The binder covers a surface of mixed structure on its target, a putative pyridoxamine 5'-phosphate oxidase domain-containing protein from Bacillaceae. A tryptophan and the short loop after it lie within this patch, along with parts of neighbouring strands, loops and helices. All structures and outcomes here are computed, and none has been confirmed by experiment.

Target sequence: MADSEILPPAVATFLNGEQLEEKQHEAMHFLTVDDNGFPYKAMVSVGEVLAYSKDRIRIALWSGTQTDNNAMRSKKAVLLLVTCETAFDIQLMLEPIGRQEGLTLYEGRVLRVKADQAPYAKLESAVRFTLKDPDASLAHWRHKLELLKN

Starting minibinder, 94 residues: LDVSKIDVDPIPNEGYNEAAAEAGLTEDDLQYFFFFERPNPVAIGVIEEDGQKYLVLVTVVEISEELIDIVVLAFYKEDGEVKMQSYTKEAPNQ

A model of the two together, with the target as the first chain:
């Protein structure tokens, strides 16, 4: 199990901002801590999360969501995703890097990656979903990723 | 619409779906802007300018003990397309 401050290649490839049509059905979970010390979960997609470098993830959150408020307050989050039959927990130290078009943009430094894979089972996928209007959603996702790249 | 000129204090607090409908917007029109989680606005309303109605959401985000950001989103439909304008104003945290 890699306990590193660098994104595994599988994670970097999944979060590279490319091939969004193939990735459109996979939800990731973005965990923060609320005012009462409870974990708070948001679902995010490949349209909101970008591997910016080997140790940096950028994330776009709608400003004023509970998740955004938690992230702004604590500067800490965990991204949960499944790819290549492996569950990854990615601990992030967050810095807000901008606000554009109602989105708060964060850059997260990777503190620790935990990779989980059971010897007795294979992970098939994360939580999956179907977009109601994929063309419209994917266009919006591509735009959010452009904001994160700059 | 110049969202930088909207006076955020006070705006009537309306139900989100009711305000959206008044602005000519359906839930489908707004779902992809609010994928998985919506803002927790302190004010929701409808304004009209030059015959165009806008759904306006005002949120407050605490930056520090001293500062907040007031974020204004204005959604509207033009020629069948949903569009959005935004503005952020820094203010003292009281």
């Amino acid at each position: 199990m890699a306990d590193s401050e660098i994104l595994p290649p599988a994670v970097a490839t999944f979060l590279n901002g490319e091939q969004l049509e193939e990735k459109q059905h996979e939800a990731m979970h973005f965990l923060t801590v609320d005012d009462n010390g409870f974990p708070y979960k948001a679902m995010v997609s490949v349209g909101e999360v970008l591997a910016y470098s080997k140790d940096r993830i950028r994330i776009a959150l709608w400003s004023g969501t509970q998740t955004d408020n938690n992230a702004m307050r604590s500067k800490k989050a965990v991204l949960l995703l499944v790819t290549c039959e492996t569950a990854f927990d990615i601990q992030l130290m967050l810095e807000p890097i901008g606000r554009q078009e109602g989105l708060t943009l964060y850059e997260g430094r990777v503190l620790r990656v935990k990779a989980d894979q059971a010897p007795y089972a294979k992970l098939e996928s994360a939580v999956r979903f179907t977009l109601k209007d994929p063309d419209a959603s994917l266009a919006h996702w591509r735009h959010k990723l452009e904001l994160l790249k700059n | 619409l110049d969202v930088s000129k909207i006076d955020v204090d006070p705006i009537p607090n309306e139900g989100y779906n009711e305000a959206a409908a008044e602005a000519g917007l359906t839930e489908d029109d707004l779902q992809y802007f609010f994928f998985f989680e919506r803002p927790n606005p302190v004010a929701i309303g409808v304004i009209e300018e030059d015959g165009q109605k806008y759904l306006v959401l005002v949120t407050v985000v605490e930056i520090s003990e001293e500062l907040i950001d007031i974020v204004v989103l204005a959604f509207y439909k033009e020629d069948g397309e949903v569009k959005m304008q935004s503005y952020t104003k820094e203010a003292p945290n009281q």

The binder's second helix meets target W62, K132 and H140, and the following loop reaches target M43, F129 and the stretch from G64 to T67. Its third to fifth strands cover target W62, S63, M72, R99 and E101. Mutations are always in the binder, and each mutant is made from the current lead, initially the starting design.

## Mutant 1: Q31E, N40H, V61F

As a result of Q31E, N40H and V61F, much of the predicted affinity is lost. In the current lead, helix residue Q31 grazes target K132, loop residue N40 forms a backbone hydrogen bond with target G64, and strand residue V61 rests on target S63. The mutant cannot be placed reliably on the target, so no single mutation can be blamed.

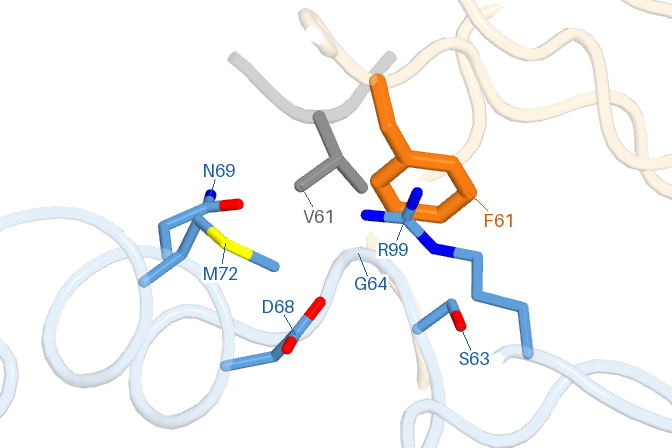
V61F near target S63, G64 and M72, with the old side chain gray, the new one orange and target residues blue. Throughout, dashed lines are the polar contacts of just the one model drawn; a bond that most other predictions lack is treated as absent in the text.

## Mutant 2: Y32F, R38L, P39Y

Incorporating Y32F, R38L and P39Y is expected to reduce affinity sharply. Beforehand, helix residue Y32 lies against target H140, while loop residues R38 and P39 only skim the target around T65. Replacing proline may reshape the binder loop, but the mutant's binding mode is too uncertain to tell.

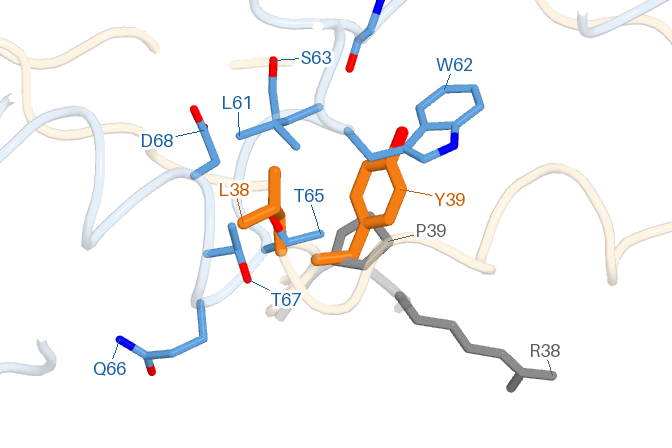
P39Y and R38L, laid onto the earlier pose, near target W62, S63 and T65.

## Mutant 3: F33L, D69E

Here F33L and D69E lower predicted binding. At helix position 33, leucine keeps the backbone hydrogen bond to target W62 but loses the ring's packing against target W62 and H140. On the fourth strand, E69 retains the salt bridge to target R99 without packing against it. Either loss could be responsible.

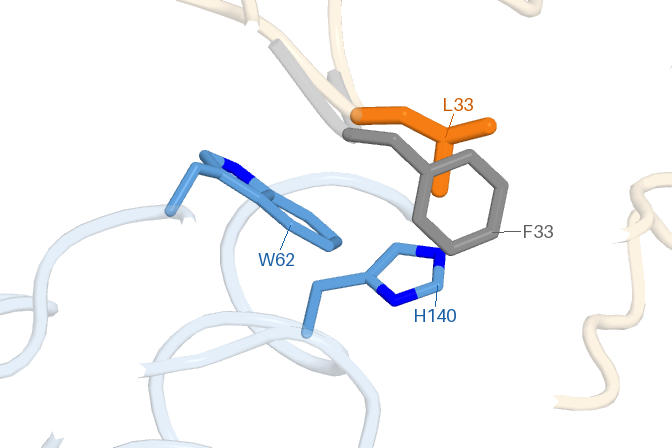
F33L beside target W62 and H140.

## Mutant 4: N40Y

Owing to N40Y, the modelled complex weakens. The binder loop preserves its backbone hydrogen bond with target G64, and the new ring adds packing on target Q66. These contacts do not explain the decline.

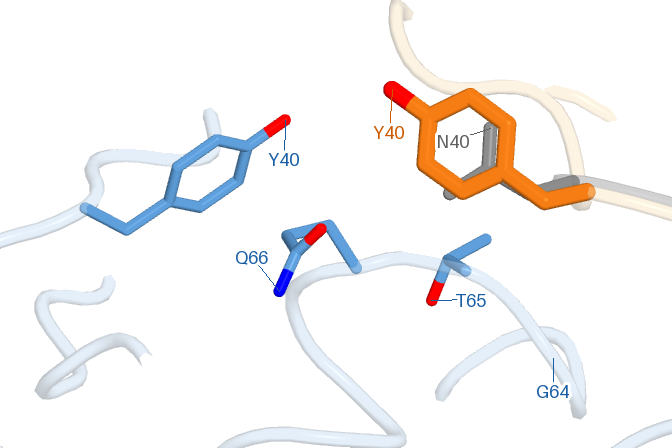
Binder N40Y beside target G64, T65 and Q66.

## Mutant 5: F36E, S86T

In silico, the affinity of the F36E and S86T mutant is on par with the current lead, and neither mutation is kept. Loop residue E36 gives up target F129 but still contacts target M43 and gains a hydrogen bond to its backbone. On the fifth strand, T86 stays against target E101 but loses the hydrogen bond there. Binder I63 and V71 also lose packing on target M72 and R99, respectively. The new bond may offset these losses.

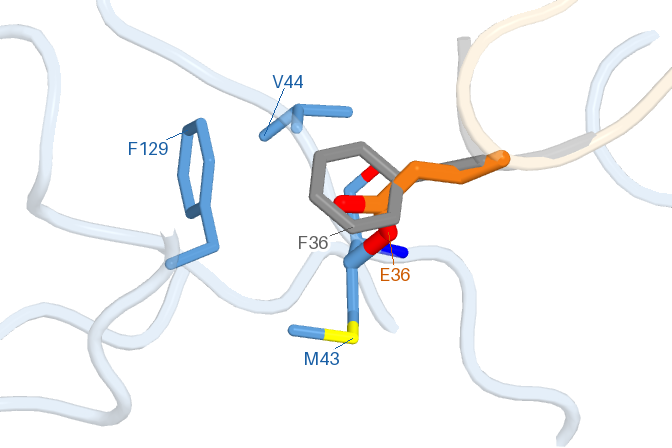
F36E beside target M43, V44 and F129.

## Mutant 6: Q31Y, Y32I, M84L

As a result of Q31Y, Y32I and M84L, predicted affinity is gained, and this mutant becomes the current lead. In the helix, I32 contacts target A136 as well as H140, while Y31 brushes target T130 to K132. On the fifth strand, L84 keeps target W62 but leaves E101. Elsewhere, binder V61 gains target M72, binder S86 bonds to the target G102 backbone, and binder L73 leaves W62. A branched aliphatic residue plausibly suits the small, nonpolar A136, although its effect is not isolated.

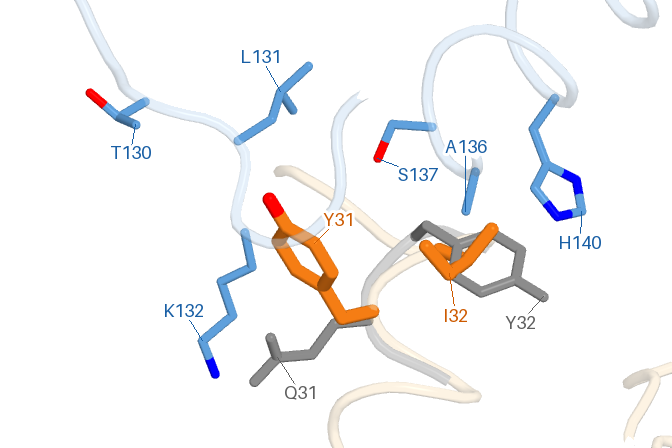
Y32I and Q31Y beside target K132, A136 and H140.

## Mutant 7: I32K, E37P, I63V

Incorporating I32K, E37P and I63V is predicted to reduce affinity greatly. Loop residue E37 hydrogen-bonds to the target T67 side chain and the backbone of Q66 and T67, whereas proline keeps only the packing on target T65. Binder K32 loses target H140, and the shorter V63 scarcely reaches target M72, so the damage may be shared.

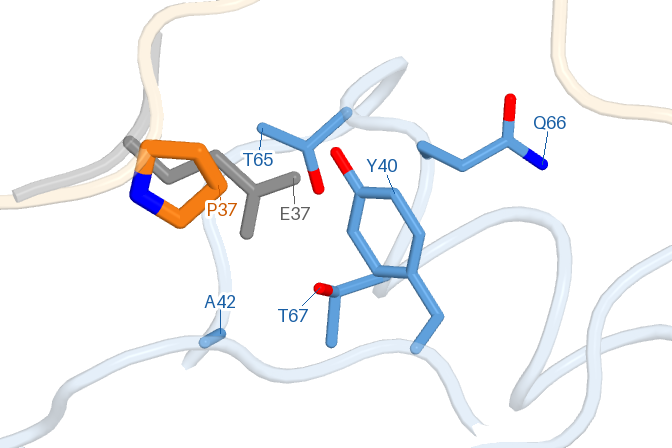
E37P beside target T65, Q66 and T67.

## Mutant 8: E37H

Here E37H lowers computed binding. Histidine exchanges the contacts with target T65, Q66 and T67 for packing on target A42 and a hydrogen bond to the M43 backbone. Target Q66 and T67 begin a helix, where free backbone NH groups probably suit a carboxylate better.

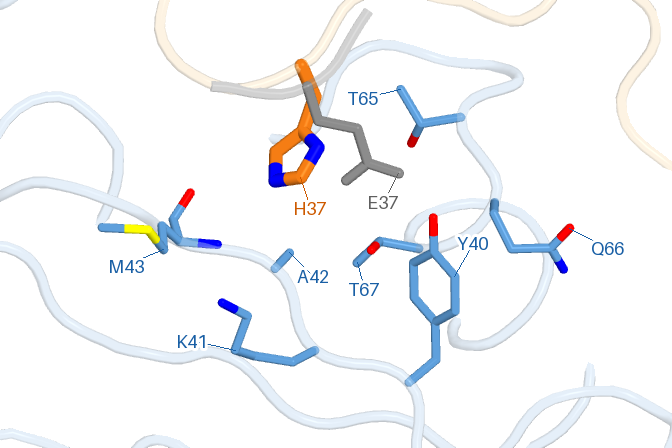
E37H among target A42, M43, Q66 and T67.

## Mutant 9: T59Y

Owing to T59Y, the predicted complex weakens greatly. On the third strand, threonine and tyrosine alike make only glancing contact around target S63. However, binder V61 and I63 both lose target M72, and binder V71 loses S63, suggesting that the bulky ring displaces the sheet.

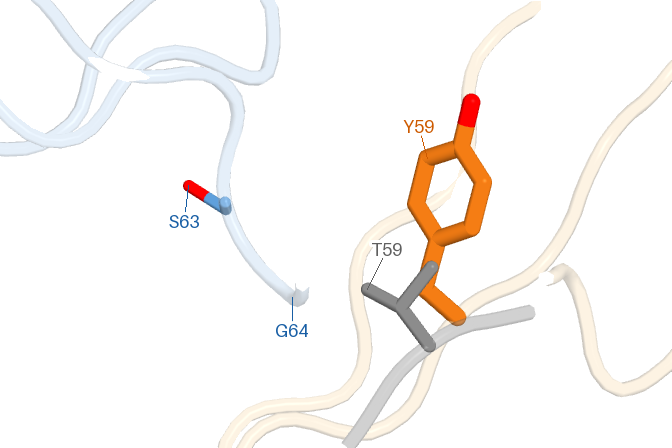
T59Y beside target S63 and G64.

## Mutant 10: F33Y, F36V, S86Q

With F33Y, F36V and S86Q, computed affinity declines steeply relative to the current lead. Binder Y33 retains target W62 and H140, and Q86 hydrogen-bonds to the backbone of both target E101 and G102. The smaller V36 holds target M43 but not F129. That loss also occurs in mutant 5 at no net cost, so the contacts leave this drop largely unexplained.

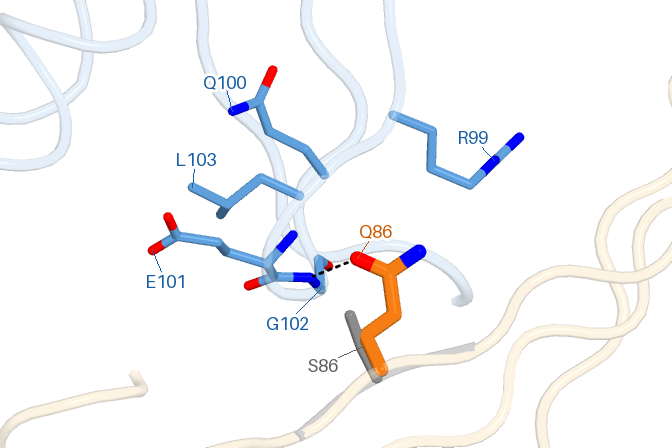
S86Q beside target E101 and G102.

## Mutant 11: F33M, E37S, S86Q

As a result of F33M, E37S and S86Q, a large share of predicted affinity is lost. Binder M33 no longer packs against target W62 and H140, S37 lacks glutamate's hydrogen bonds to target Q66 and T67, and binder L84 slips off W62. These losses apparently outweigh the added bond from Q86 to the target E101 backbone.

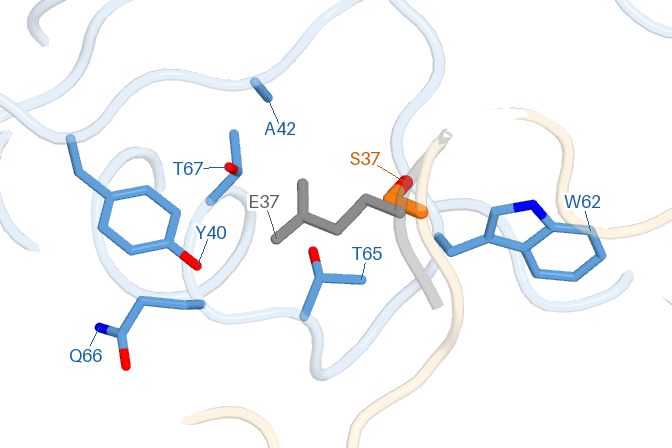
E37S beside target T65, Q66 and T67.

## Mutant 12: I32F, I63A, S86N

Incorporating I32F, I63A and S86N is expected to reduce affinity severely. Binder F32 adds contacts with target D133 and S137, but A63 cannot reach target M72, and N86 lacks the bond to target G102. Binder V61 shifts from target M72 to R99, while binder V71 loses target S63 and R99. A less well seated sheet may cost more than the helix gains.

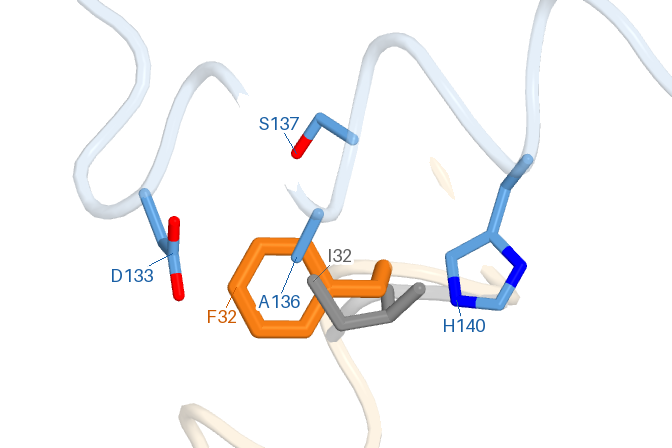
I32F beside target D133, A136, S137 and H140.

## Mutant 13: E37I

Here E37I lowers predicted binding sharply. Isoleucine lies against target A42 and T65, but its side chain cannot hydrogen-bond to target Q66 or T67. This single mutation suggests that nonpolar packing is a poor substitute for those bonds.

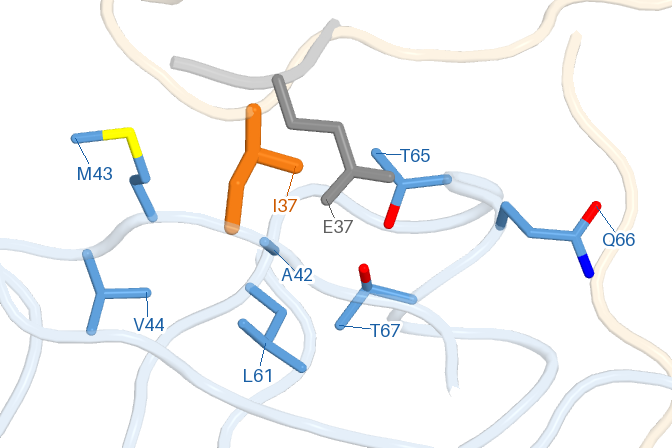
E37I beside target A42, T65 and T67.

## Mutant 14: F33W, T59V

Owing to F33W and T59V, the modelled complex strengthens, and both mutations join the current lead. Binder W33 keeps the backbone hydrogen bond to target W62 and the packing on W62 and H140. Like threonine, V59 only grazes target S63 and G64. Binder L73 regains target W62, while S86 loses its bond to target G102. A broader ring at 33 or a less polar residue at 59 could account for the gain.

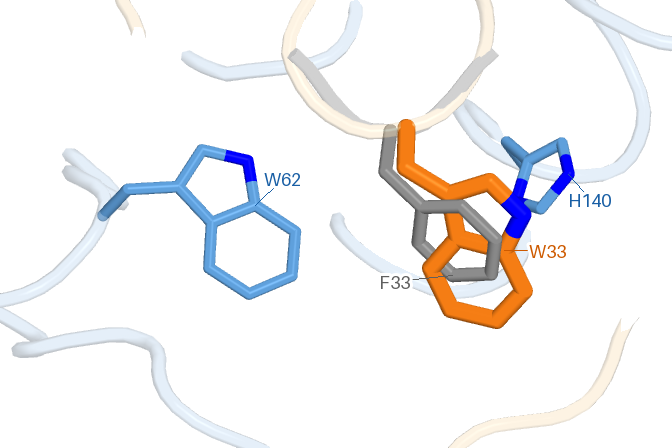
F33W beside target W62 and H140.

## Mutant 15: F36M, E37T, P39Q

In silico, affinity with F36M, E37T and P39Q falls far below that of the current lead. The original loop residues engage target M43, T65 to T67, and W62, respectively. No dependable placement emerges for the mutant, although losing E37 is a plausible contributor given the single mutations there.

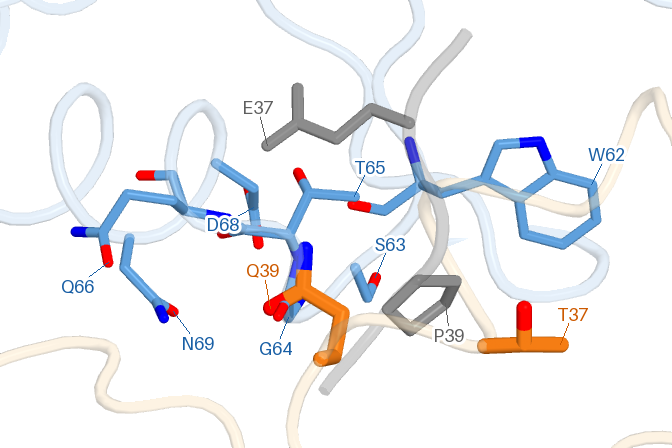
E37T and P39Q, laid onto the earlier pose, near target W62, T65 and Q66.

## Mutant 16: F35G

As a result of F35G, predicted affinity is gained, and the mutation is carried forward. The loop phenylalanine sits against target F129 and W141, whereas glycine makes no lasting target contact, so the contacts alone do not explain the gain. Removing the ring may relieve crowding, or glycine's flexibility may let neighbouring residues settle.

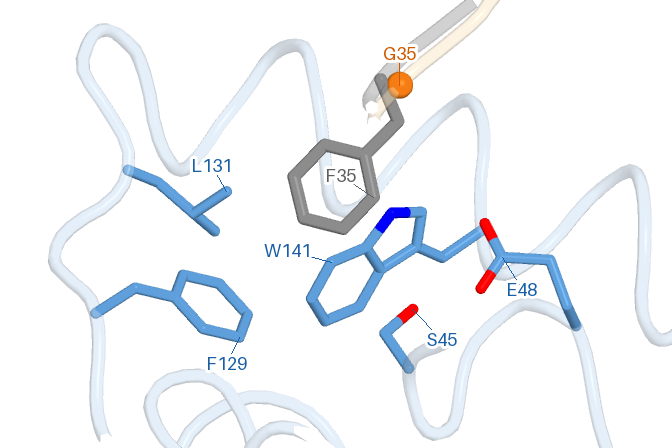
F35G near target S45, F129 and W141.

## Mutant 17: V59P, V61A, S86D

Incorporating V59P, V61A and S86D is predicted to reduce affinity. On the third strand, P59 loosens the packing that V59 now makes on target G64, and A61 loses target S63 and M72. Binder I63 also leaves M72. Binder D86 gains a hydrogen bond to the target E101 backbone but brings like charges together. Lost packing and proline's poor fit in strands are likely contributors.

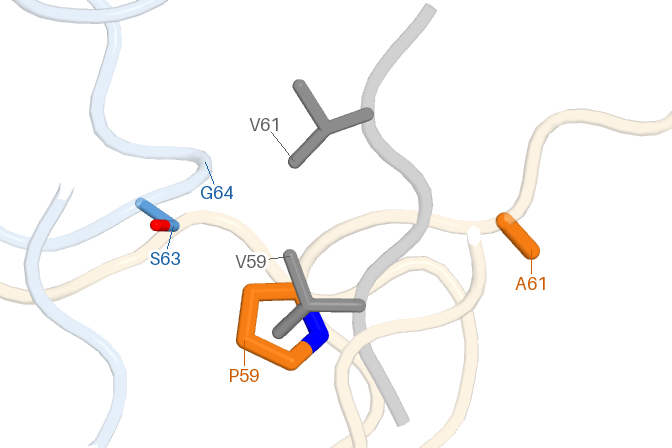
V61A and V59P near target S63 and G64, with the old binder laid onto the new pose.

## Mutant 18: R38E, L84I, T88S

Here R38E, L84I and T88S greatly lower computed binding. Loop position 38 still only brushes target T65, and I84 keeps leucine's contacts with target W62 and E101. On the fifth strand, S88 loses most of threonine's contact with target R99. These modest differences do not readily explain so large a drop.

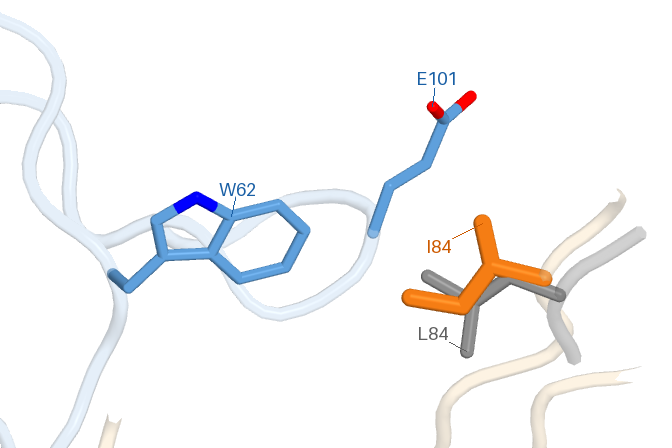
L84I beside target W62 and E101.

## The final design and its interface

The best design overall is mutant 16, which carries Q31Y, Y32I, F33W, F35G, T59V and M84L. It is predicted to bind far better than the starting design, and its interface is modelled with confidence.

Final sequence: LDVSKIDVDPIPNEGYNEAAAEAGLTEDDLYIWFGFERPNPVAIGVIEEDGQKYLVLVVVVEISEELIDIVVLAFYKEDGEVKLQSYTKEAPNQ

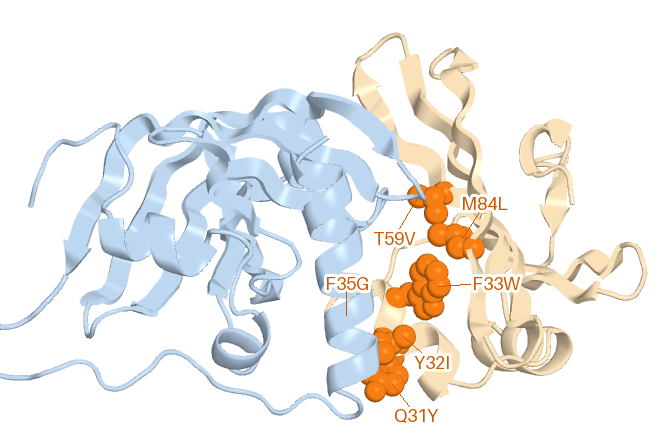
The final complex, with the target pale blue, the binder pale orange and side chains that differ from the start as orange spheres.

The predictions most clearly favor glutamate at binder position 37, where it hydrogen-bonds to target Y40 and T67 and to the backbone of Q66 and T67. In the binder helix, they favor an aromatic residue at 33 against target W62 and H140, and isoleucine at 32 against target A136, S137 and H140, although both preferences come from combined mutations. Binder F34, P39, L73 and L84 complete a nonpolar surround for target W62, and glycine is preferred to phenylalanine at binder position 35.

On the binder's sheet, the favored design places compact, branched V59, V61 and I63 over target G64, S63 and M72, with V71 and T88 against target R99. It also retains salt bridges from binder D28 to target K132 and from binder D69 to target R99, and the backbone bond between binder N40 and target G64.

The predictions disfavor replacing binder E37 or introducing tyrosine at binder position 40 or 59. Less directly, they argue against removing the ring at 33 or shortening the side chains at 61, 63 and 88. Overall, they favor preserving the loop's hydrogen bonds and the sheet's close fit over simply adding contacts.